# Editing a nanobody against arsenate reductase

Our target is arsenate reductase, an enzyme that converts arsenate to arsenite. The site we are looking at spans loops and helices, and it is rich in arginine and lysine, with glutamates close by.

Here is the target: MSVTIYHNPRCSKSRTTLELLQDKGAELTIVEYLNTPPSALELQNILGMLGMSPRELMRQKEAREAGLDDPALDDEALIAGMVANPIVIERPIVVAGGKARIGRPPEGVLDIL

And here is the starting binder, a nanobody: EVQLVESGGGVVQPGRSLRLSCAASGFTDDDYSDHWVRQAPGKGLEWIGNIFDDGYTEYNPSLKSLVTISRDDSTNTLYLQMNSLRAEDTAIYYCARSDDDYFEIEHLQYWGKGTLVTVSS

Predicted starting complex, target first:
């Protein structure tokens, strides 16, 4: 089973989640999304798998600092905002077998393996 | 009210070691990174290093062999151990906290008032 982690090495929860996935021997693709932001299509698919709106995926403080807390912004604009400002994306995101989970707490990602 | 308070500065002789402390209080976020930054007289701010909430550390490569950052979670106290001090280590030393993944000095969110270290014979 192919497993993708959207990883930030400066986030302790992202590091712990990666270690858990490595310990399970998963076939991992590691995406450092701050360097290689997901496309809008990737984000739409991830949001669908998570069952979340774009606002629910965003870190509130970082979204406010990027001007993405404006209630007039629609989902398309928010997704474009996340592509342009990947720091606002909550992390880590794990995708496996057509399912997704945010590793907060890190152990919760084991449920989708 | 959030607060960062440095202590342990003073006058030390060259070649000696010094440990600085930073007491943190009033913070509620469990995703954070604590930083040491210094400013020598007439110079800009210089990042020394940081320690994340899980104990992982990063250091300025220029200072990595001379300093150690640690934290005691039971007292919520950050430490900077400095060894083999030189006159150019004379500076005001600040602790700072960040709640995000950006660690540029200009974006560190909470700062202490600083503690002066003077390295002099």
């Amino acid at each position: 089973m192919s497993v993708t982690i959207y990883h930030n090495p400066r986030c302790s929860k992202s590091r712990t989640t990666l270690e858990l996935l490595q310990d399970k021997g998963a076939e991992l693709t590691i995406v450092e999304y701050l360097n290689t932001p997901p496309s809008a299509l990737e984000l739409q698919n991830i949001l669908g798998m998570l069952g979340m709106s774009p606002r629910e995926l965003m870190r509130q403080k970082e979204a406010r600092e990027a001007g993405l807390d404006d209630p007039a912004l629609d989902d398309e604009a928010l997704i474009a905002g996340m592509v342009a400002n990947p720091i606002v994306i909550e992390r880590p995101i794990v995708v496996a077998g057509g399912k997704a989970r945010i590793g907060r707490p890190p152990e919760g990602v084991l449920d989708i393996l | 009210e959030v607060q960062l308070v440095e202590s342990g500065g003073g006058v030390v002789q060259p070649g000696r070691s010094l440990r600085l402390s930073c007491a943190a209080s009033g913070f509620t976020d469990d995703d954070y990174s604590d930083h040491w930054v210094r400013q020598a007289p007439g110079k800009g701010l210089e990042w020394i290093g940081n320690i994340f909430d899980d104990g992982y550390t990063e250091y300025n490569p220029s200072l990595k062999s001379l300093v150690t950052i640690s934290r005691d979670d039971s007292t919520n106290t950050l430490y900077l151990q400095m060894n083999s001090l030189r006159a150019e280590d004379t500076a005001i030393y600040y602790c700072a906290r960040s709640d995000d993944d950006y660690f540029e000095i200009e974006h560190l969110q909470y700062w202490g008032k600083g503690t002066l270290v003077t390295v002099s014979s």

Numbering runs sequentially along each chain and follows no antibody scheme. All the structures and binding effects we will see come from computation rather than measurement.

At the start, the binder's CDR1 loop meets the target's Lys13 and Arg104, and CDR2 lies against Arg10, Ser12 and Arg15. CDR3 reaches a region that includes Arg59, Lys61, Ile87 and Arg91. Each variant is made from the best design so far, the incumbent, and is compared with it.

## D100P

We begin in CDR3 with D100P, which ranks about level with the incumbent. The binder's Asp100 forms a salt bridge with the target's Lys61, but also sits near the like charges of Glu62 and Glu65. Proline gives up both the attraction and the repulsion, and rests against target Arg10. Meanwhile, binder Asp99 pairs with target Arg59 and approaches Glu62, and binder Tyr102 gains a hydrogen bond to target Glu65. Gains and losses may cancel, and we keep the starting design.

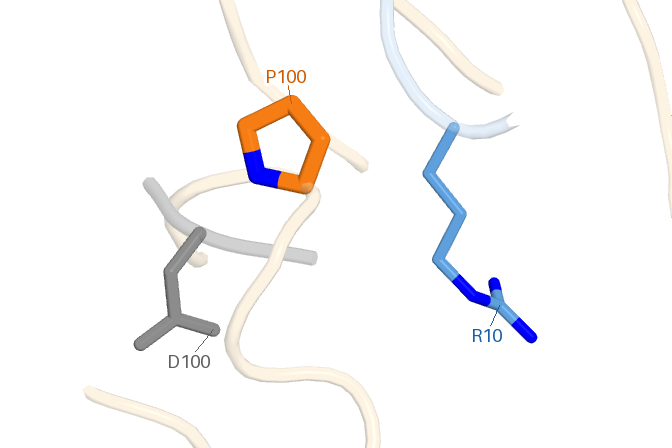
D100P beside target Arg10, with the old binder laid onto the new pose, the old side chain in gray, the new one in orange and the target residue in blue. The close-ups each come from a single predicted structure, whose polar contacts are dashed; the discussion ignores those that don't recur across predictions.

## F52Q

In CDR2, F52Q is predicted to bind more weakly. The binder's Phe52 lies against target Arg10, whereas glutamine makes a hydrogen bond to that residue's backbone. Binder Tyr102 also picks up contact with target Glu62. An aromatic ring offers arginine a broad surface, and the new polar contact seems a poor substitute.

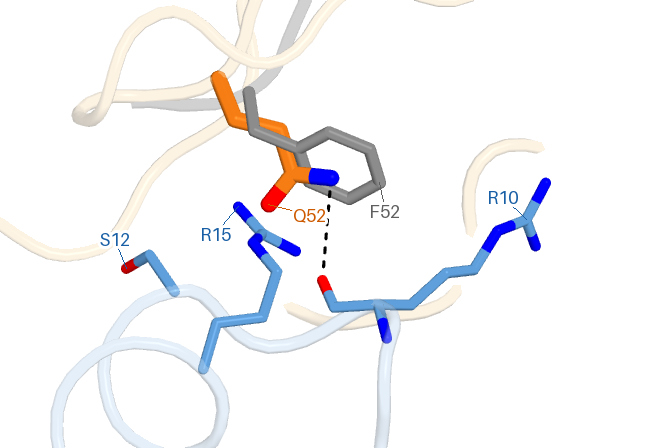
F52Q with target Arg10, Ser12 and Arg15.

## F52D

An acid at the same position, F52D, ranks lower than the incumbent. Asp52 trades the ring's contact with target Arg10 for a salt bridge to Lys13, and the binder shifts. Its Asp53 and Asp54 also turn to Lys13, abandoning target Ser12 and Arg15. New salt bridges, we can infer, need not repay the loss of the contacts they displace.

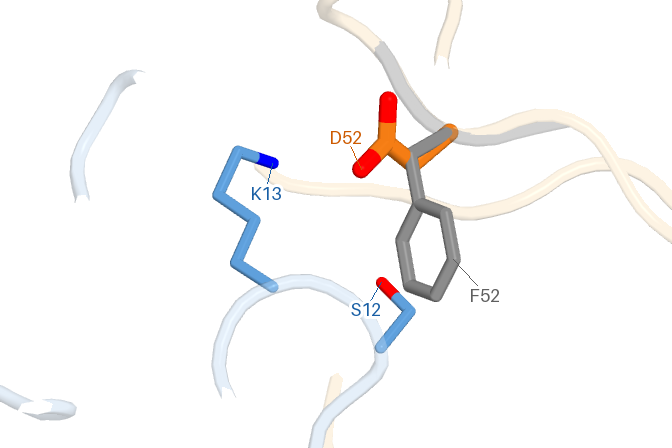
F52D with target Ser12 and Lys13, the old binder overlaid on the new pose.

## D31K

Reversing a charge in CDR1 with D31K is predicted to be severely damaging. The binder's Asp31 pairs with target Lys13 and Arg104. With lysine there, the binder cannot be placed reliably, so we have no new contacts to inspect. Repulsion among the positive side chains is a plausible cause.

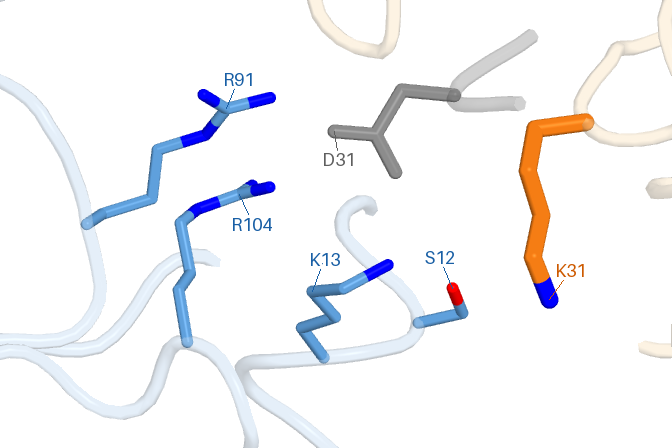
D31K with target Ser12, Lys13, Arg91 and Arg104.

## F52G and F103P

Together, F52G and F103P come out behind in the prediction. Both binder phenylalanines lean on target Arg10. Pro103 keeps such a contact, but Gly52, with no side chain, only grazes target Arg15. Binder Asp31 also loses its bridge to target Lys13. This fits a preference for the ring at position 52, although we cannot separate the two edits.

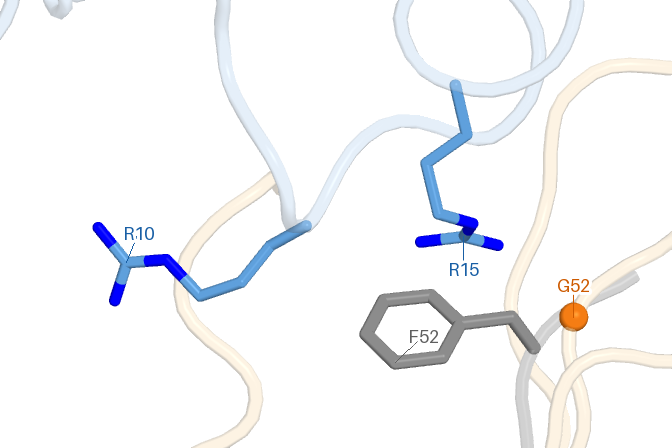
F52G with target Arg10 and Arg15.

## E58Q and D101F

The variant with E58Q and D101F ranks far lower. In the incumbent, Glu58 forms a salt bridge with target Arg10. Binder Asp101 pairs with target Arg59 and Arg91, hydrogen-bonds to Asn8 and touches Ile87. With both acids gone, no trustworthy arrangement of the complex emerges. Lost charge pairing may be responsible, as may a bulky ring in a polar spot.

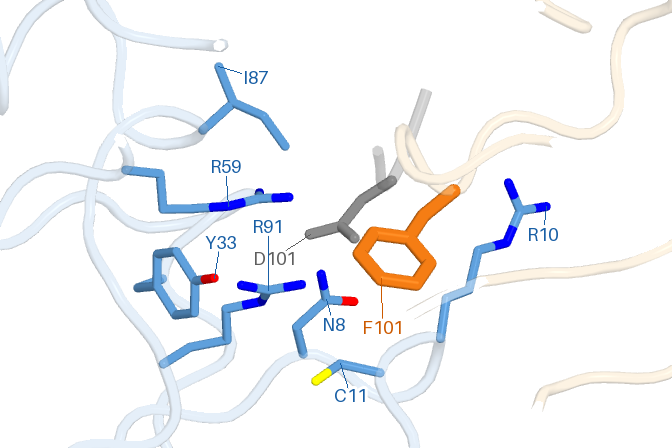
D101F among target Asn8, Arg10, Arg59, Ile87 and Arg91.

## E58D

E58D keeps the charge and shortens the side chain by one carbon, and it is predicted to be harmful. Where the binder's Glu58 reaches target Arg10, aspartate finds no lasting partner. The bridge from binder Asp31 to target Lys13 goes too. Reach appears to matter here as well as charge.

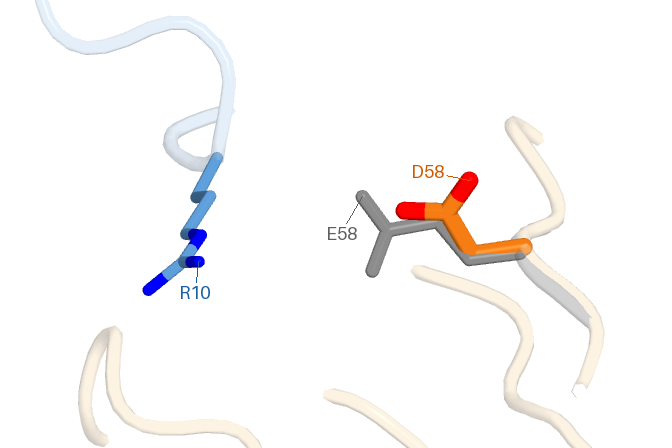
E58D beside target Arg10.

## D30E and D54F

With D30E and D54F, the nanobody is predicted to bind more weakly. Its Asp30 only brushes target Lys13, and Glu30 makes no consistent contact. Phe54 gives up the aspartate's salt bridge to target Arg15 and spreads across Ser12, Lys13, Thr16 and Pro106. The binder moves, taking its Phe52 off target Arg10 and its Tyr56 off target Arg15. The ring's new packing may come at the expense of the rest of CDR2, though neither edit is tested alone.

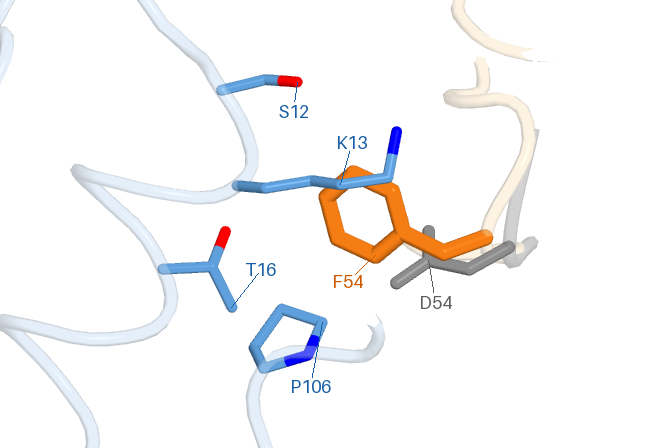
D54F with target Ser12, Lys13, Thr16 and Pro106, the old binder overlaid on the new pose.

## F103S

Back in CDR3, F103S ranks higher and becomes the incumbent. The binder's Phe103 lies against target Arg10, which the small serine hardly reaches. Nearby, binder Asp100 leaves target Lys61, pairs with Arg91 and gains a backbone hydrogen bond to Arg10. Removing the ring may let the loop settle more favorably, even though binder Asp99 now approaches the like charge of target Glu62. We carry Ser103 forward.

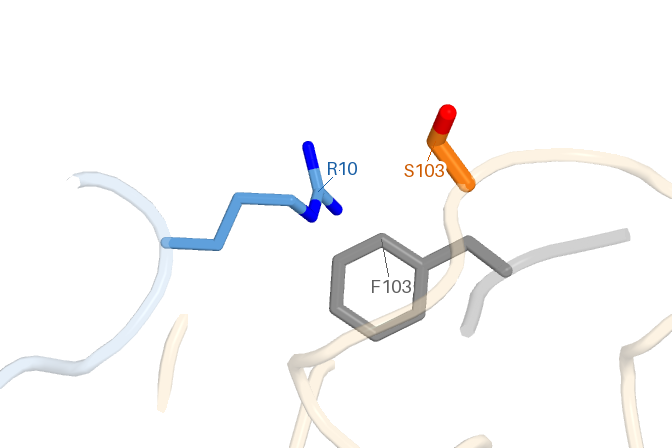
F103S beside target Arg10.

## Y56V and D99I

On this new background, Y56V with D99I comes out far behind in the prediction. Binder Val56 still touches target Arg15, as the tyrosine does. Ile99 escapes the aspartate's repulsion from target Glu62, but replaces its salt bridge to Lys61 with simple packing. Binder Asp100 and Asp101 lose their backbone hydrogen bonds to target Arg10, and Asp100 leaves Arg91 and nears Glu65. The cost may lie in this wider disturbance of CDR3, but either edit could contribute.

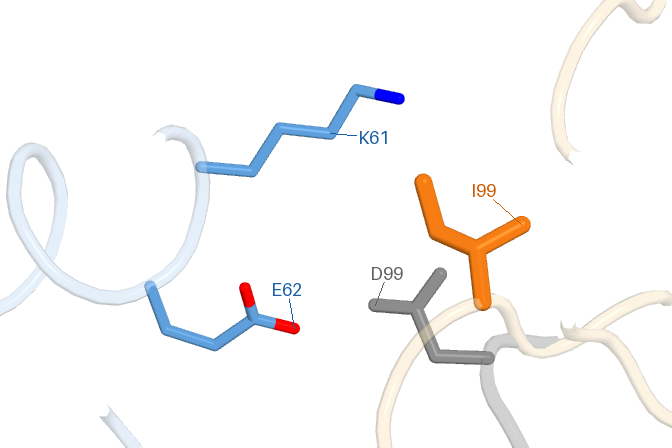
D99I with target Lys61 and Glu62.

## D31I

The edit D31I is predicted to be very harmful. In this incumbent, Asp31 forms salt bridges with target Lys13, Arg91 and Arg104. Isoleucine offers them no charge, and the binder's placement becomes uncertain. Since a neutral residue is costly here just as lysine is, losing the acid seems to matter even without added repulsion.

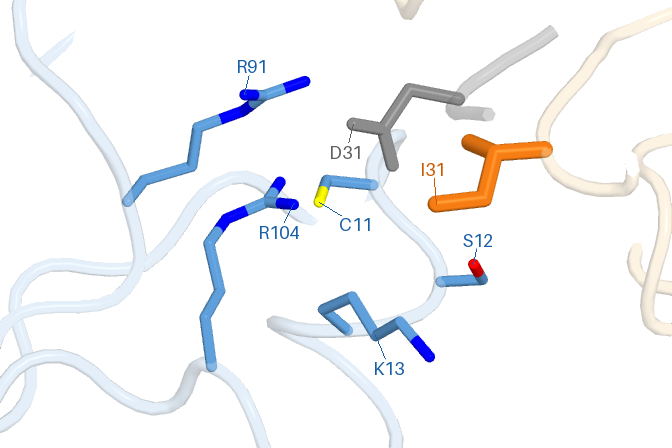
D31I with target Cys11, Ser12, Lys13, Arg91 and Arg104.

## D99Y and D100T

Replacing neighboring acids with D99Y and D100T is predicted to be advantageous, and both edits join Ser103 in the incumbent. Tyr99 exchanges the salt bridge with target Lys61 for packing against it, and makes a backbone hydrogen bond to Arg59. Thr100 gives up the aspartate's links to target Arg10 and Arg91 and settles against Lys61 and Glu62.

Elsewhere, binder Asp101 gains a backbone hydrogen bond to target Glu62, binder Glu58 adds packing against target Arg10, and binder Asp31 swaps target Lys13 for Arg59. A less acidic loop may sit more comfortably beside Glu62, but the credit belongs to the pair.

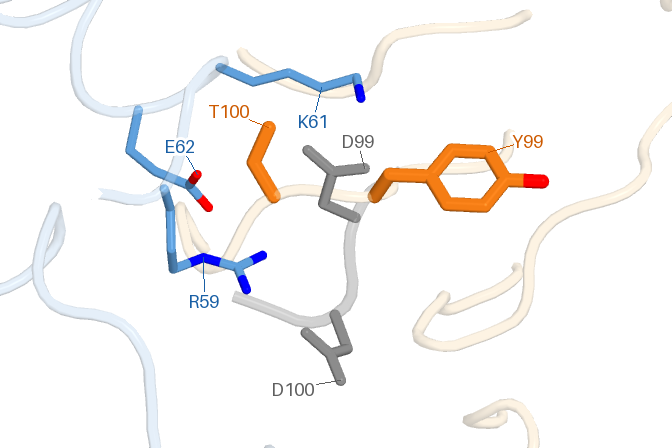
D99Y and D100T with target Arg59, Lys61 and Glu62, the old binder overlaid on the new pose.

## F52D and Y99D

Combining F52D with Y99D gives a variant predicted to bind much more weakly. Asp52 leaves target Arg10 for Ser12 and Lys13, and again the binder shifts, drawing its Asp53 and Asp54 toward that lysine. Asp99 pairs with target Arg59, but lacks the tyrosine's packing against Lys61 and puts negative charge back beside Glu62. We have already seen F52D rank lower alone, so we cannot say how much the reversal at position 99 costs.

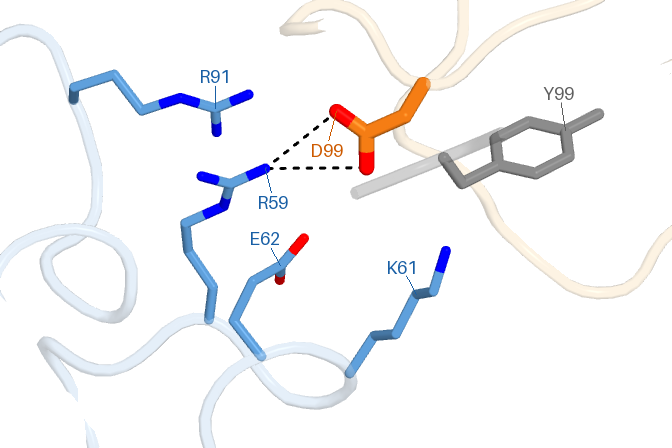
Y99D with target Arg59, Lys61, Glu62 and Arg91.

## T100P

Proline returns as T100P, and this variant ranks far lower. The binder's Thr100 rests on target Lys61 and Glu62, while Pro100 instead makes a backbone hydrogen bond to Arg10. Binder Asp31 and Tyr99 both lose their links to target Arg59. Recall that proline is predicted to be harmless at this position in the starting design. Its effect seems to depend on what it replaces and on the loop around it.

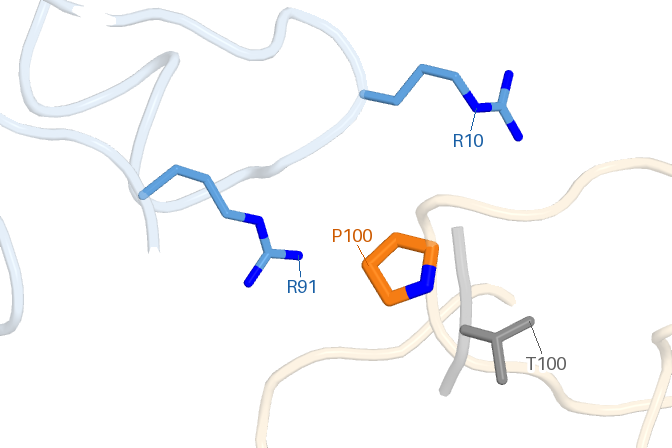
T100P with target Arg10 and Arg91, the old binder overlaid on the new pose.

## D30S and D54E

The pair D30S and D54E is predicted to be highly damaging. By now, binder Asp30 forms a salt bridge with target Lys13, while binder Asp54 touches target Ser12 and pairs with Arg15. Serine removes one charge, and glutamate extends the other. No dependable complex results, so the contacts cannot tell us which change matters.

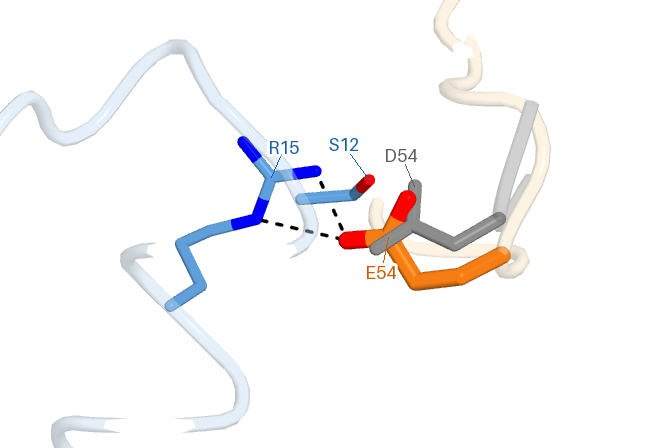
D54E with target Ser12 and Arg15.

## Y99R and Y102F

Y99R with Y102F falls far behind in the prediction. Arg99 keeps the backbone bond to target Arg59 and gains a salt bridge to Glu65, but lays a positive charge against Lys61. Binder Tyr102 contacts target Glu62, Glu65 and Ile87, whereas phenylalanine, lacking the hydroxyl, contacts Leu34 and Ile87. Binder Thr100 also loses target Lys61, and binder Asp101 its backbone bond to Glu62. Repulsion, the missing hydroxyl or both may unsettle the loop.

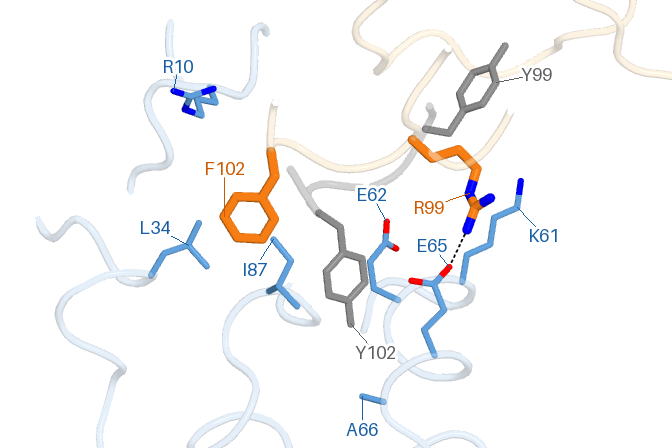
Y99R and Y102F with target Leu34, Lys61, Glu62, Glu65 and Ile87.

## D31Y

With D31Y, predicted binding is much weaker. The incumbent's Asp31 pairs with target Arg59, Arg91 and Arg104, and tyrosine leaves the binder without a convincing position. As with lysine and isoleucine, the likely problem is that this positive cluster loses its acidic partner.

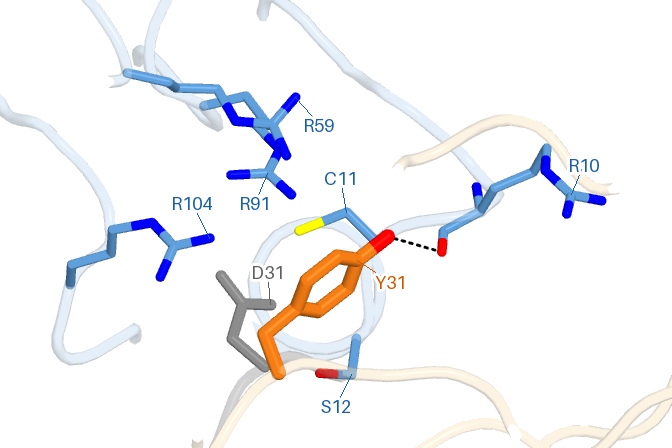
D31Y with target Arg10, Arg59, Arg91 and Arg104.

## F103S, D99Y and D100T together

The best design overall carries F103S, D99Y and D100T. It ranks far higher than the start, and its interface is predicted with confidence.

Here is its sequence: EVQLVESGGGVVQPGRSLRLSCAASGFTDDDYSDHWVRQAPGKGLEWIGNIFDDGYTEYNPSLKSLVTISRDDSTNTLYLQMNSLRAEDTAIYYCARSYTDYSEIEHLQYWGKGTLVTVSS

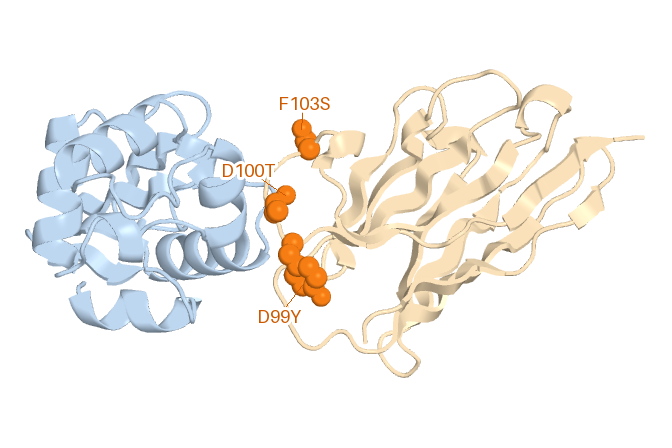
The whole final complex, with the target in pale blue, the binder in pale orange and the side chains changed by D99Y, D100T and F103S as orange spheres.

So what does this target want from a binder? The predictions first favor well-placed acids. The clearest case is binder Asp31, facing target Arg59, Arg91 and Arg104. Position 58 appears to need glutamate's length to reach target Arg10. Binder Asp30, Asp54 and Asp101 also pair with positive residues, although our evidence for them comes only from combined edits.

Next, they favor packing in particular places. Binder Phe52, against target Arg10, ranks above every replacement tried, yet at position 103 a small serine ranks above the ring. Near target Lys61, Glu62 and Glu65, where charges are mixed, the favored binder residues are neutral and polar: Tyr99 and Thr100 together, alongside Tyr102.

The predictions argue against removing the acid at position 31, shortening the one at 58, or replacing Thr100 with proline. They also caution against adding charge just to gain a salt bridge, since the variants with Asp52 or Arg99 make new ones while losing other contacts, and rank lower.